A Minibinder for a Bacterial Transcriptional Regulator

The target was a transcriptional regulator from the Terrabacteria group, or possibly one domain of it.

Target sequence: MSAVLSGGLNFPAKTLRRATRAAACSPFRLGLFLALRQTAVPLQDIAGTAGIAQGYSRRNLNELIAENELMWLMQVGLLRREVDGQGLTNRFRLTPLGQQLVLIWQQQGDRLPPAGLRDRFYNAVCRWLRLPF

Starting minibinder, 89 residues: MIKVEIYYKYFIKLIKELKEIAKEKGIEEVEDYLYFLYKYVDSKDIKSEENLKKVYYYLRQVFKELFGLNVDIYPAGGGILVFYIHKLV

Modelled complex:
């Protein structure tokens, strides 16, 4: 039996592929996801020139656009908002699914899996038409 | 077969994103289909029966060429579009 599959968390292959495709098609770099493994990351550090400077984003995204991209990653189960005693925050964390995926990606190299044209089109269709594949 | 009901505004967002992706990658045939699709959708010409037929034609070409999917789209009123999607064999 493979040690990779012997962990306490087993996600369907379809779920893993959907979340991986979403991350790979996103404007974000692996560095963001590695930081999210260690701590909650506020939207302000991901958006704008801060996101570029910290190596979290490939492009300068205003806060609205950055948040919309992060919301898609939440919808695929990769991220969640952090909650504190005052309610929902503007900080993001990895889910258990996200923790597992980022570990896999880190082991395969220091970059997110590549996203080809078909991946980008599939992701766009799934995102806006709410398709499960 | 999958049935999807969405607001027209999300269909516009989809078309815009697909157009930008095709433009960035320089895929001529798909870019042409998306150009014409966007032309009829963005110009609000979709109300005419003639333009609606063109929208359906180009949308079907995009889905078939890129995803191997058959898709039909029908306006359902109230700004809602209905998609029927099934896999090409």
């Amino acid at each position: 039996m493979s040690a990779v599959l012997s962990g306490g968390l087993n996600f369907p292959a379809k779920t893993l592929r959907r979340a991986t495709r979403a991350a790979a098609c996103s404007p974000f770099r692996l560095g963001l996801f590695l930081a999210l493994r260690q701590t909650a990351v506020p939207l302000q550090d991901i958006a704008g020139t801060a996101g570029i400077a910290q190596g979290y984003s490939r492009r300068n995204l205003n806060e609205l656009i950055a948040e919309n991209e992060l919301m898609w990653l939440m919808q695929v189960g990769l991220l969640r908002r952090e909650v504190d005693g005052q309610g929902l925050t503007n900080r993001f964390r990895l889910t258990p699914l996200g923790q597992q995926l980022v570990l896999i990606w880190q082991q395969q190299g220091d970059r997110l899996p590549p996203a080809g044209l078909r991946d980008r089109f599939y992701n766009a269709v799934c995102r806006w038409l709410r398709l499960p594949f | 077969m999958i049935k999807v009901e969405i607001y027209y505004k999300y269909f516009i967002k989809l078309i815009k994103e697909l157009k930008e992706i095709a433009k960035e990658k320089g895929i001529e045939e798909v870019e042409d289909y998306l150009y014409f699709l966007y032309k009829y959708v963005d110009s609000k010409d979709i109300k005419s029966e003639e333009n609606l037929k063109k929208v359906y034609y180009y949308l079907r070409q995009v889905f078939k060429e890129l995803f191997g999917l058959n898709v039909d789209i029908y306006p359902a009123g109230g700004g809602i579009l209905v998609f029927y999607i099934h896999k090409l064999v």

The site ran from L117 to F133, a largely hydrophobic helical stretch and its trailing loop, with arginines at 118, 120 and 130. Every residue named in that range belongs to the target, and all others to the binder. The binder's first helix lay along the site, with its third helix and two strands supplying further nonpolar contacts. All structures and binding outcomes here were computed rather than measured.

The affinity of the first mutant, K13→V/L18→F, was estimated to be far lower than that of the starting design. Both positions lay in the first helix, where K13 had rested against target W128 and L18 against F121. The mutant could not be placed reliably, and the loss could not be assigned to either mutation.

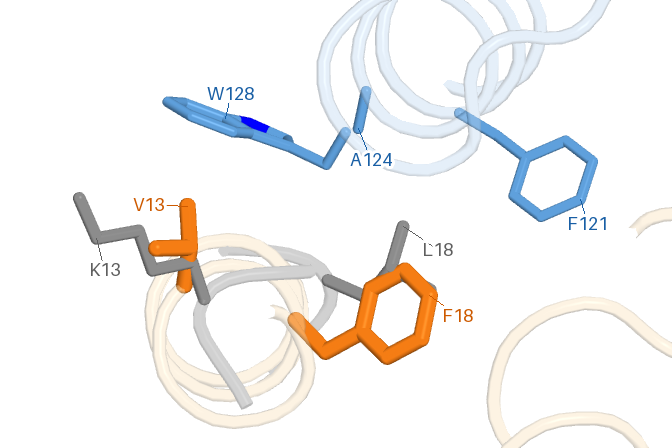
K13→V and L18→F near target F121, A124 and W128, with old side chains gray, new ones orange and target residues blue. Only one of the repeated predictions is pictured each time, with dashes for its possible hydrogen bonds; the discussion ignores those that don't recur across predictions.

For K13→R alone, the short version was a prediction of much worse binding. Arginine kept the positive charge, but its broad guanidinium group may have fitted poorly where lysine had lain against W128. No dependable model of the complex emerged to test that idea.

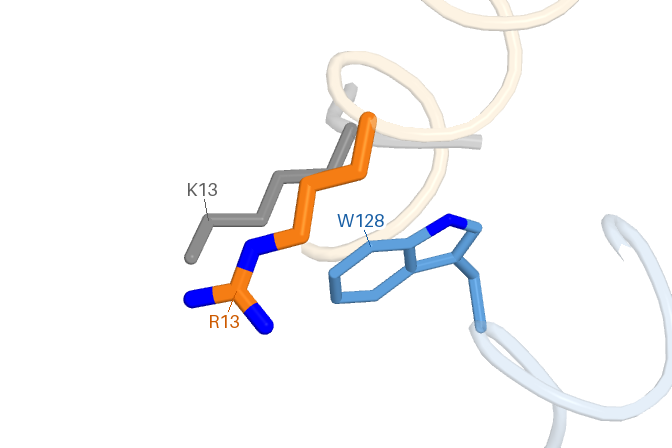
K13→R beside target W128.

The call for K25→D was that predicted binding went up. Near the end of the first helix, lysine had touched L117 while holding its positive charge close to target R120. Aspartate kept the L117 contact and removed the like-charge pairing, which probably explained the gain. This mutant became the current lead.

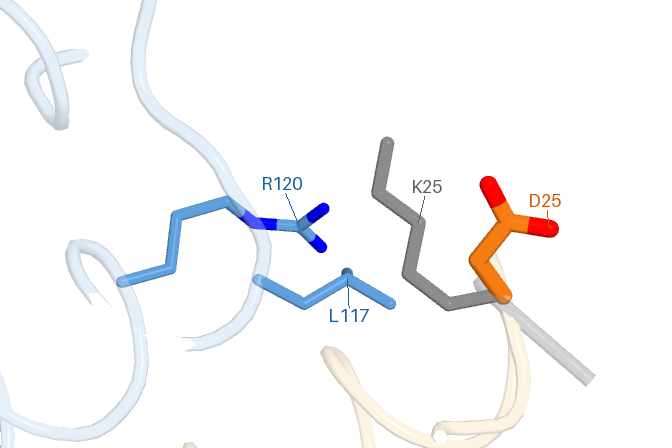
K25→D with target L117 and R120.

The computed effect of V4→F/E24→D on binding, judged against the current lead, was a large reduction. V4 in the first strand had met L129, and E24 in the first helix had formed a salt bridge with R120. Phenylalanine may have crowded the former contact, or the shorter aspartate strained the latter, but the mutant's placement was too uncertain to tell.

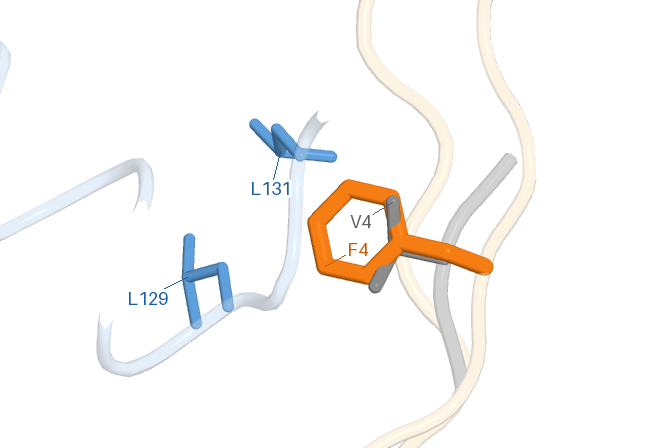
V4→F with target L129 and L131.

Modelled engagement of the target by the E5→L mutant waned. Neither glutamate nor leucine at this first-strand position made a steady contact with the target, so the interface offered no explanation.

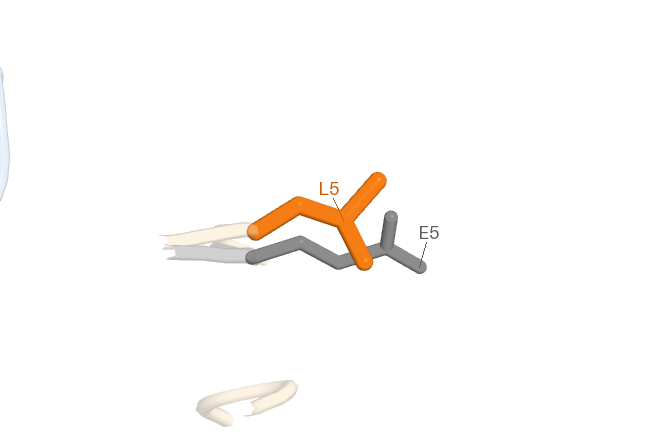
E5→L, with no target residue near enough to be drawn.

The affinity of the I2→T mutant was estimated to be lower than that of the current lead. I2, also in the first strand, had lain against the target's terminal F133. The smaller, more polar threonine was plausibly a poorer partner for that ring, although its own contacts could not be established.

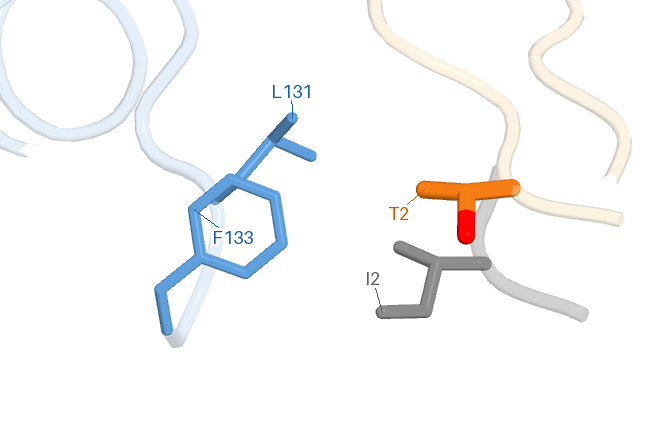
I2→T near target L131 and F133.

In short, I21→V was predicted to bind worse. From the first helix, isoleucine had contacted both R120 and F121. The valine mutant had no well-defined position on the target, which suggested that even one carbon's worth of packing mattered here.

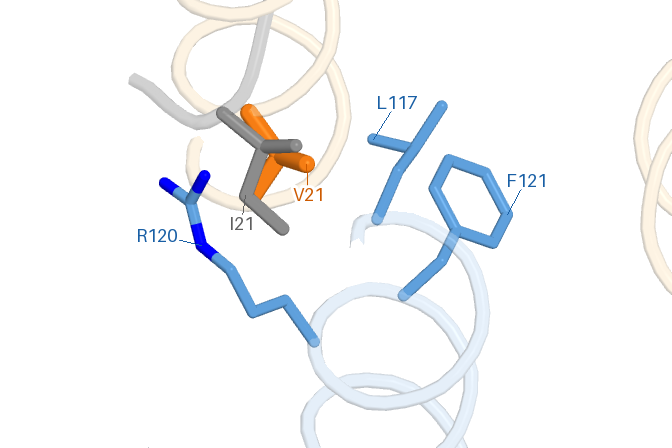
I21→V among target L117, R120 and F121.

For L14→E, the prediction was that binding went sharply down. L14 had occupied the middle of the interface, reaching from the first helix to A124, V125, W128 and L129. No convincing complex was found with glutamate, presumably because burying a carboxylate among these nonpolar groups would strip away its water with little in return.

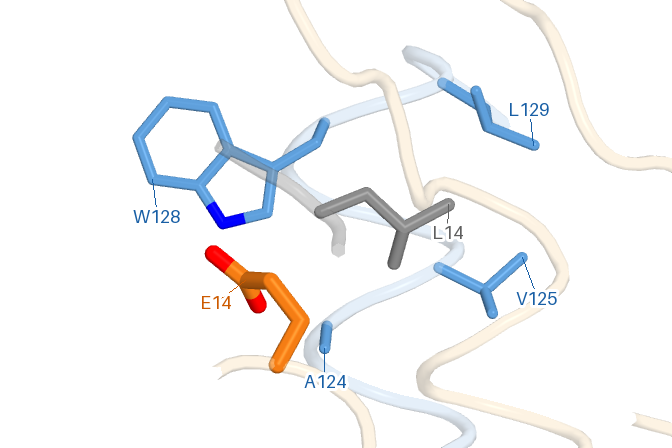
L14→E, laid onto the earlier design's pose, with target A124, V125, W128 and L129.

The predicted effect of I27→V on binding was neutral. Both side chains reached L117 from the loop after the first helix, so this contact at the edge of the site seemed to tolerate a smaller aliphatic group. The mutation was not carried forward.

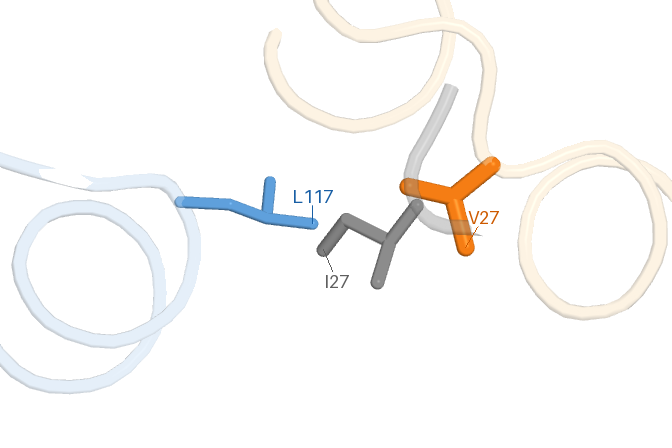
I27→V beside target L117.

Computed engagement by the F63→D mutant persisted about unchanged. F63 in the third helix had touched V125, whereas aspartate made no lasting target contact. Elsewhere, binder F67 gained a backbone hydrogen bond to Y122 and binder L88 met F133, which may have offset the loss. The current lead kept F63.

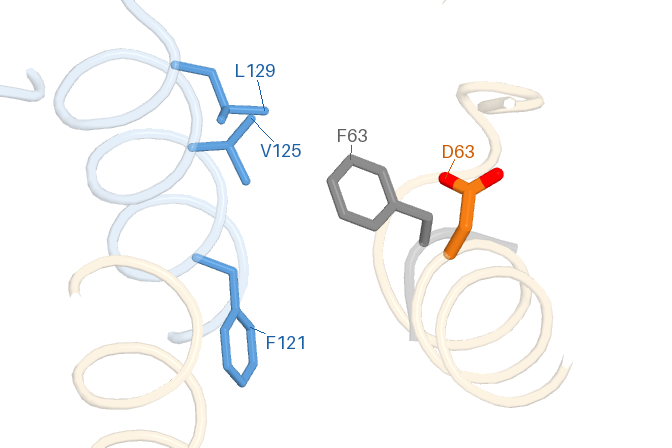
F63→D with target F121, V125 and L129.

The I21→M mutant had an estimated affinity far below that of the current lead, and no trustworthy bound arrangement. With both the shorter valine and the longer, unbranched methionine faring worse, the surface formed by R120 and F121 appeared to favor the particular size and shape of isoleucine.

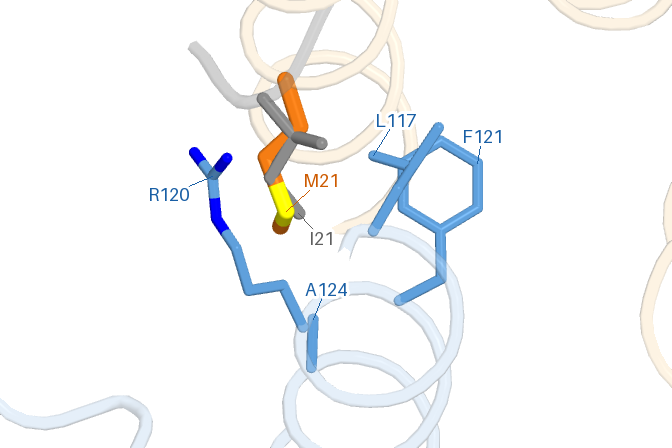
I21→M among target L117, R120, F121 and A124.

The short version for K13→F/E17→Q/F63→T/F67→N was that binding was predicted to be much weaker. In the first helix, K13 had lain against W128, while E17 had touched A124 and hydrogen-bonded to W128. In the third, F63 had covered V125, and F67 had covered F121 and Y122. Replacing these two rings with small polar groups may have cost hydrophobic packing, but four simultaneous mutations and an uncertain structure left the cause open.

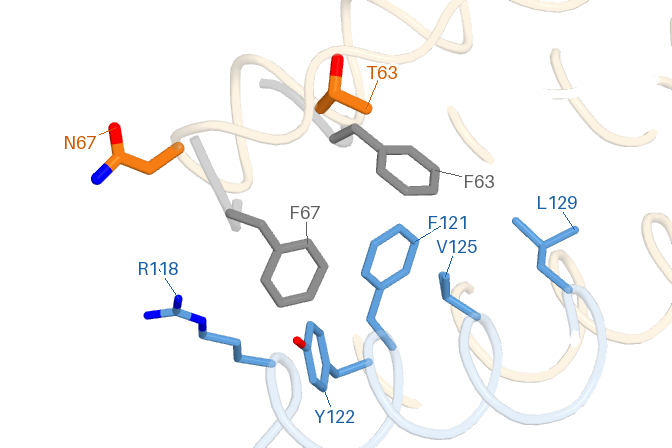
F63→T and F67→N, laid onto the earlier design's pose, with target R118, F121, Y122, V125 and L129.

The call for F67→L was that expected binding went up. Leucine retained the contacts with F121 and Y122 and added V125, while binder I2 gained a contact with P132. A branched aliphatic group may have fitted beside the two target rings more easily than a third ring had. The current lead now carried K25→D/F67→L.

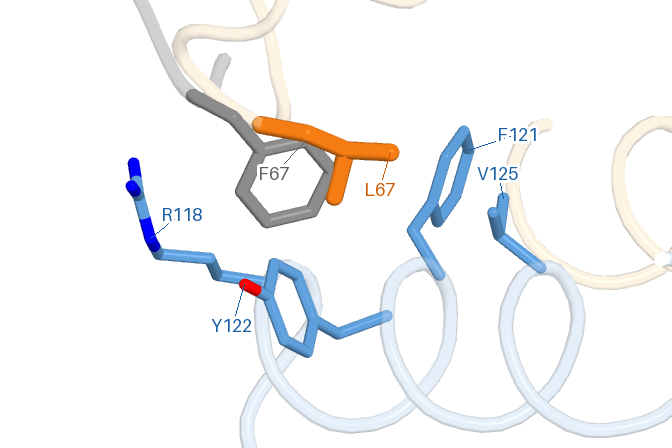
F67→L with target R118, F121, Y122 and V125.

Judged against this lead, the modelled effect of L14→F on binding was a reduction. Phenylalanine kept all of leucine's partners and also reached F121, and binder V4 picked up L131. However, I21 lost F121, L67 lost V125 and I2 lost F133. The larger ring seemed to win its extra contact at the expense of packing elsewhere.

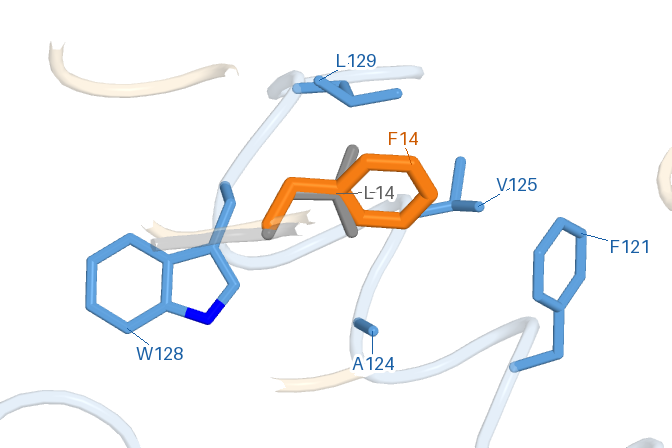
L14→F among target F121, A124, V125, W128 and L129.

Predicted engagement by the I6→L/E24→A/L66→F/L67→V mutant weakened. In the first strand, I6 had sat against L129, whereas leucine only grazed W128, L129 and R130. Alanine at 24 gave up the salt bridge to R120. In the third helix, F66 still met F121 but lacked the backbone hydrogen bond to R118, which binder E65 now made, and V67 kept leucine's partners. The missing salt bridge and looser strand packing were plausible causes, though neither was tested alone.

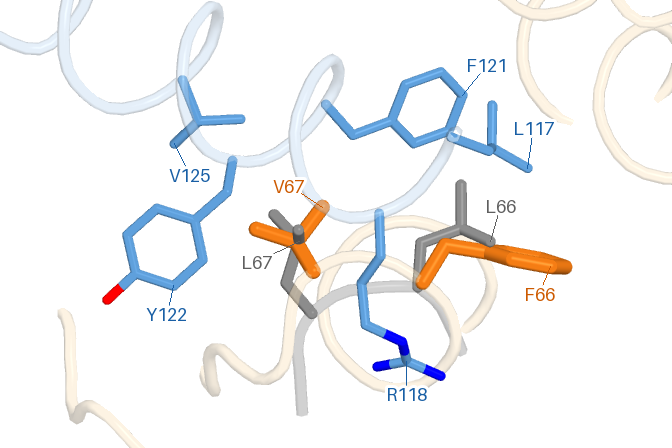
L66→F and L67→V with target L117, R118, F121, Y122 and V125.

The affinity of the I6→V/K13→I/I27→L/L66→A mutant was estimated to be higher than that of the current lead. Each position kept its packing partner: V6 had L129, I13 had W128, L27 had L117 and A66 had F121. Position 66 lost its backbone hydrogen bond to R118 and F63 lost a contact with L129, but V4 gained L131 and L18 gained V125. Smaller side chains at 6 and 66 may have let the surfaces settle together differently, though no single mutation could be credited. All four entered the current lead.

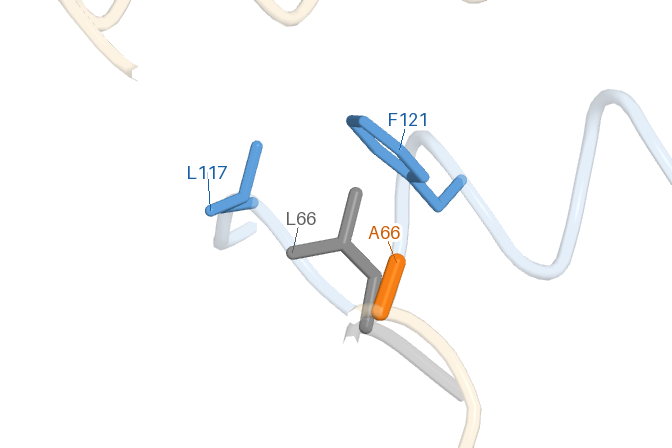
L66→A near target L117 and F121.

In brief, Y8→I/L14→F/D25→N/A66→L was expected to bind less well. Position 8 in the first helix had no steady target contact in either form, and positions 14 and 66 kept their partners. D25 had by now formed a salt bridge with R120, which the neutral asparagine lost while still touching L117. Contacts also disappeared between I2 and F133, L18 and V125, and V30 and F121. Both the lost charge and F14, already unfavorable alone, were reasonable suspects.

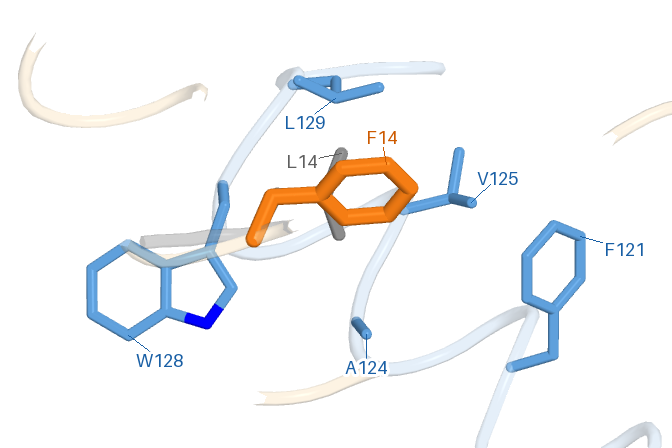
L14→F with target F121, A124, V125, W128 and L129.

For E17→M/E65→M/A66→L/L69→I, the call was that computed binding fell steeply. E17 had contacted A124 and hydrogen-bonded to W128, and A66 had met F121. E65 in the third helix had only brushed R118, as L69 in the second strand had brushed Y122 and F133. Methionine would be a poor substitute for E17 as a hydrogen-bond acceptor, but without a reliable complex or a single mutant this remained conjecture.

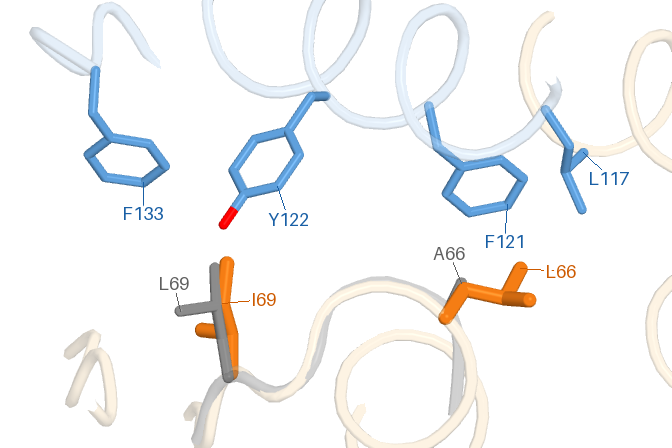
A66→L and L69→I with target L117, F121, Y122 and F133.

The predicted effect of L18→M/I85→V on binding, relative to the current lead, was an improvement. M18 retained F121 and V125, and V85 in the third strand retained L131. Around them, L27 gained F121 as V30 lost it, and L67 acquired a backbone hydrogen bond to Y122. The benefit may have come from this repacking, and both mutations were kept.

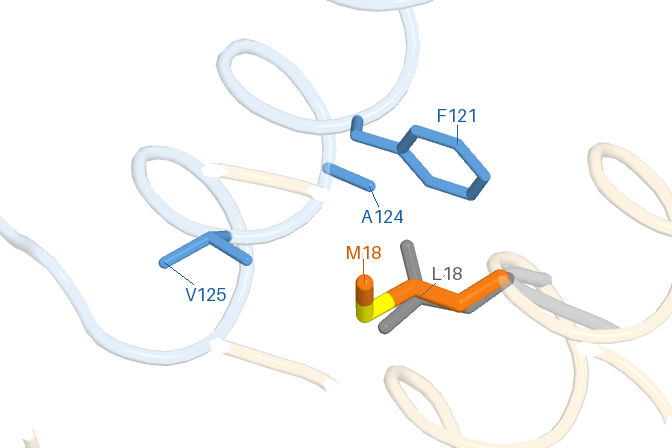
L18→M among target F121, A124 and V125.

That mutant was the best design overall, with a confidently modelled interface and predicted binding far better than at the start. It carried I6→V/K13→I/L18→M/K25→D/I27→L/L66→A/F67→L/I85→V.

Final sequence: MIKVEVYYKYFIILIKEMKEIAKEDGLEEVEDYLYFLYKYVDSKDIKSEENLKKVYYYLRQVFKEALGLNVDIYPAGGGILVFYVHKLV

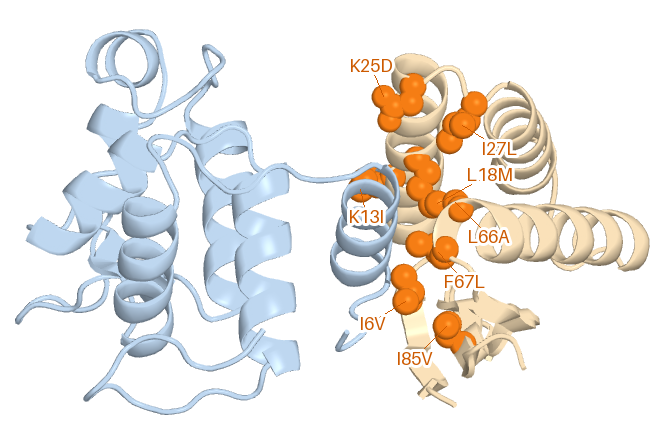
The whole final complex, with the target pale blue, the binder pale orange and side chains that differ from the start as orange spheres.

The predictions favored a closely fitted, mostly aliphatic surface over target F121, V125, W128 and L129. At its center were leucine at binder position 14, isoleucine at 21 and leucine at 67, each preferred in single-mutation comparisons. I13 against W128, M18 and A66 against F121, L27 against L117 and F121, and valines at 6 and 85 against L129 and L131 also suited the site, although they were adopted only in combinations. A nonpolar I2 was preferred near the target's tail.

Around this core, the predictions favored acidic side chains at 24 and 25 facing R120, and the best design retained the hydrogen bond from E17 to W128. They argued against lysine at 25, a carboxylate or a phenyl ring at 14, a shorter or longer side chain at 21 and, for less evident reasons, arginine at 13 or leucine at 5. Positions 27 and 63 were more forgiving. Overall, predicted binding appeared to depend more on matching shape and charge than on adding hydrophobic bulk.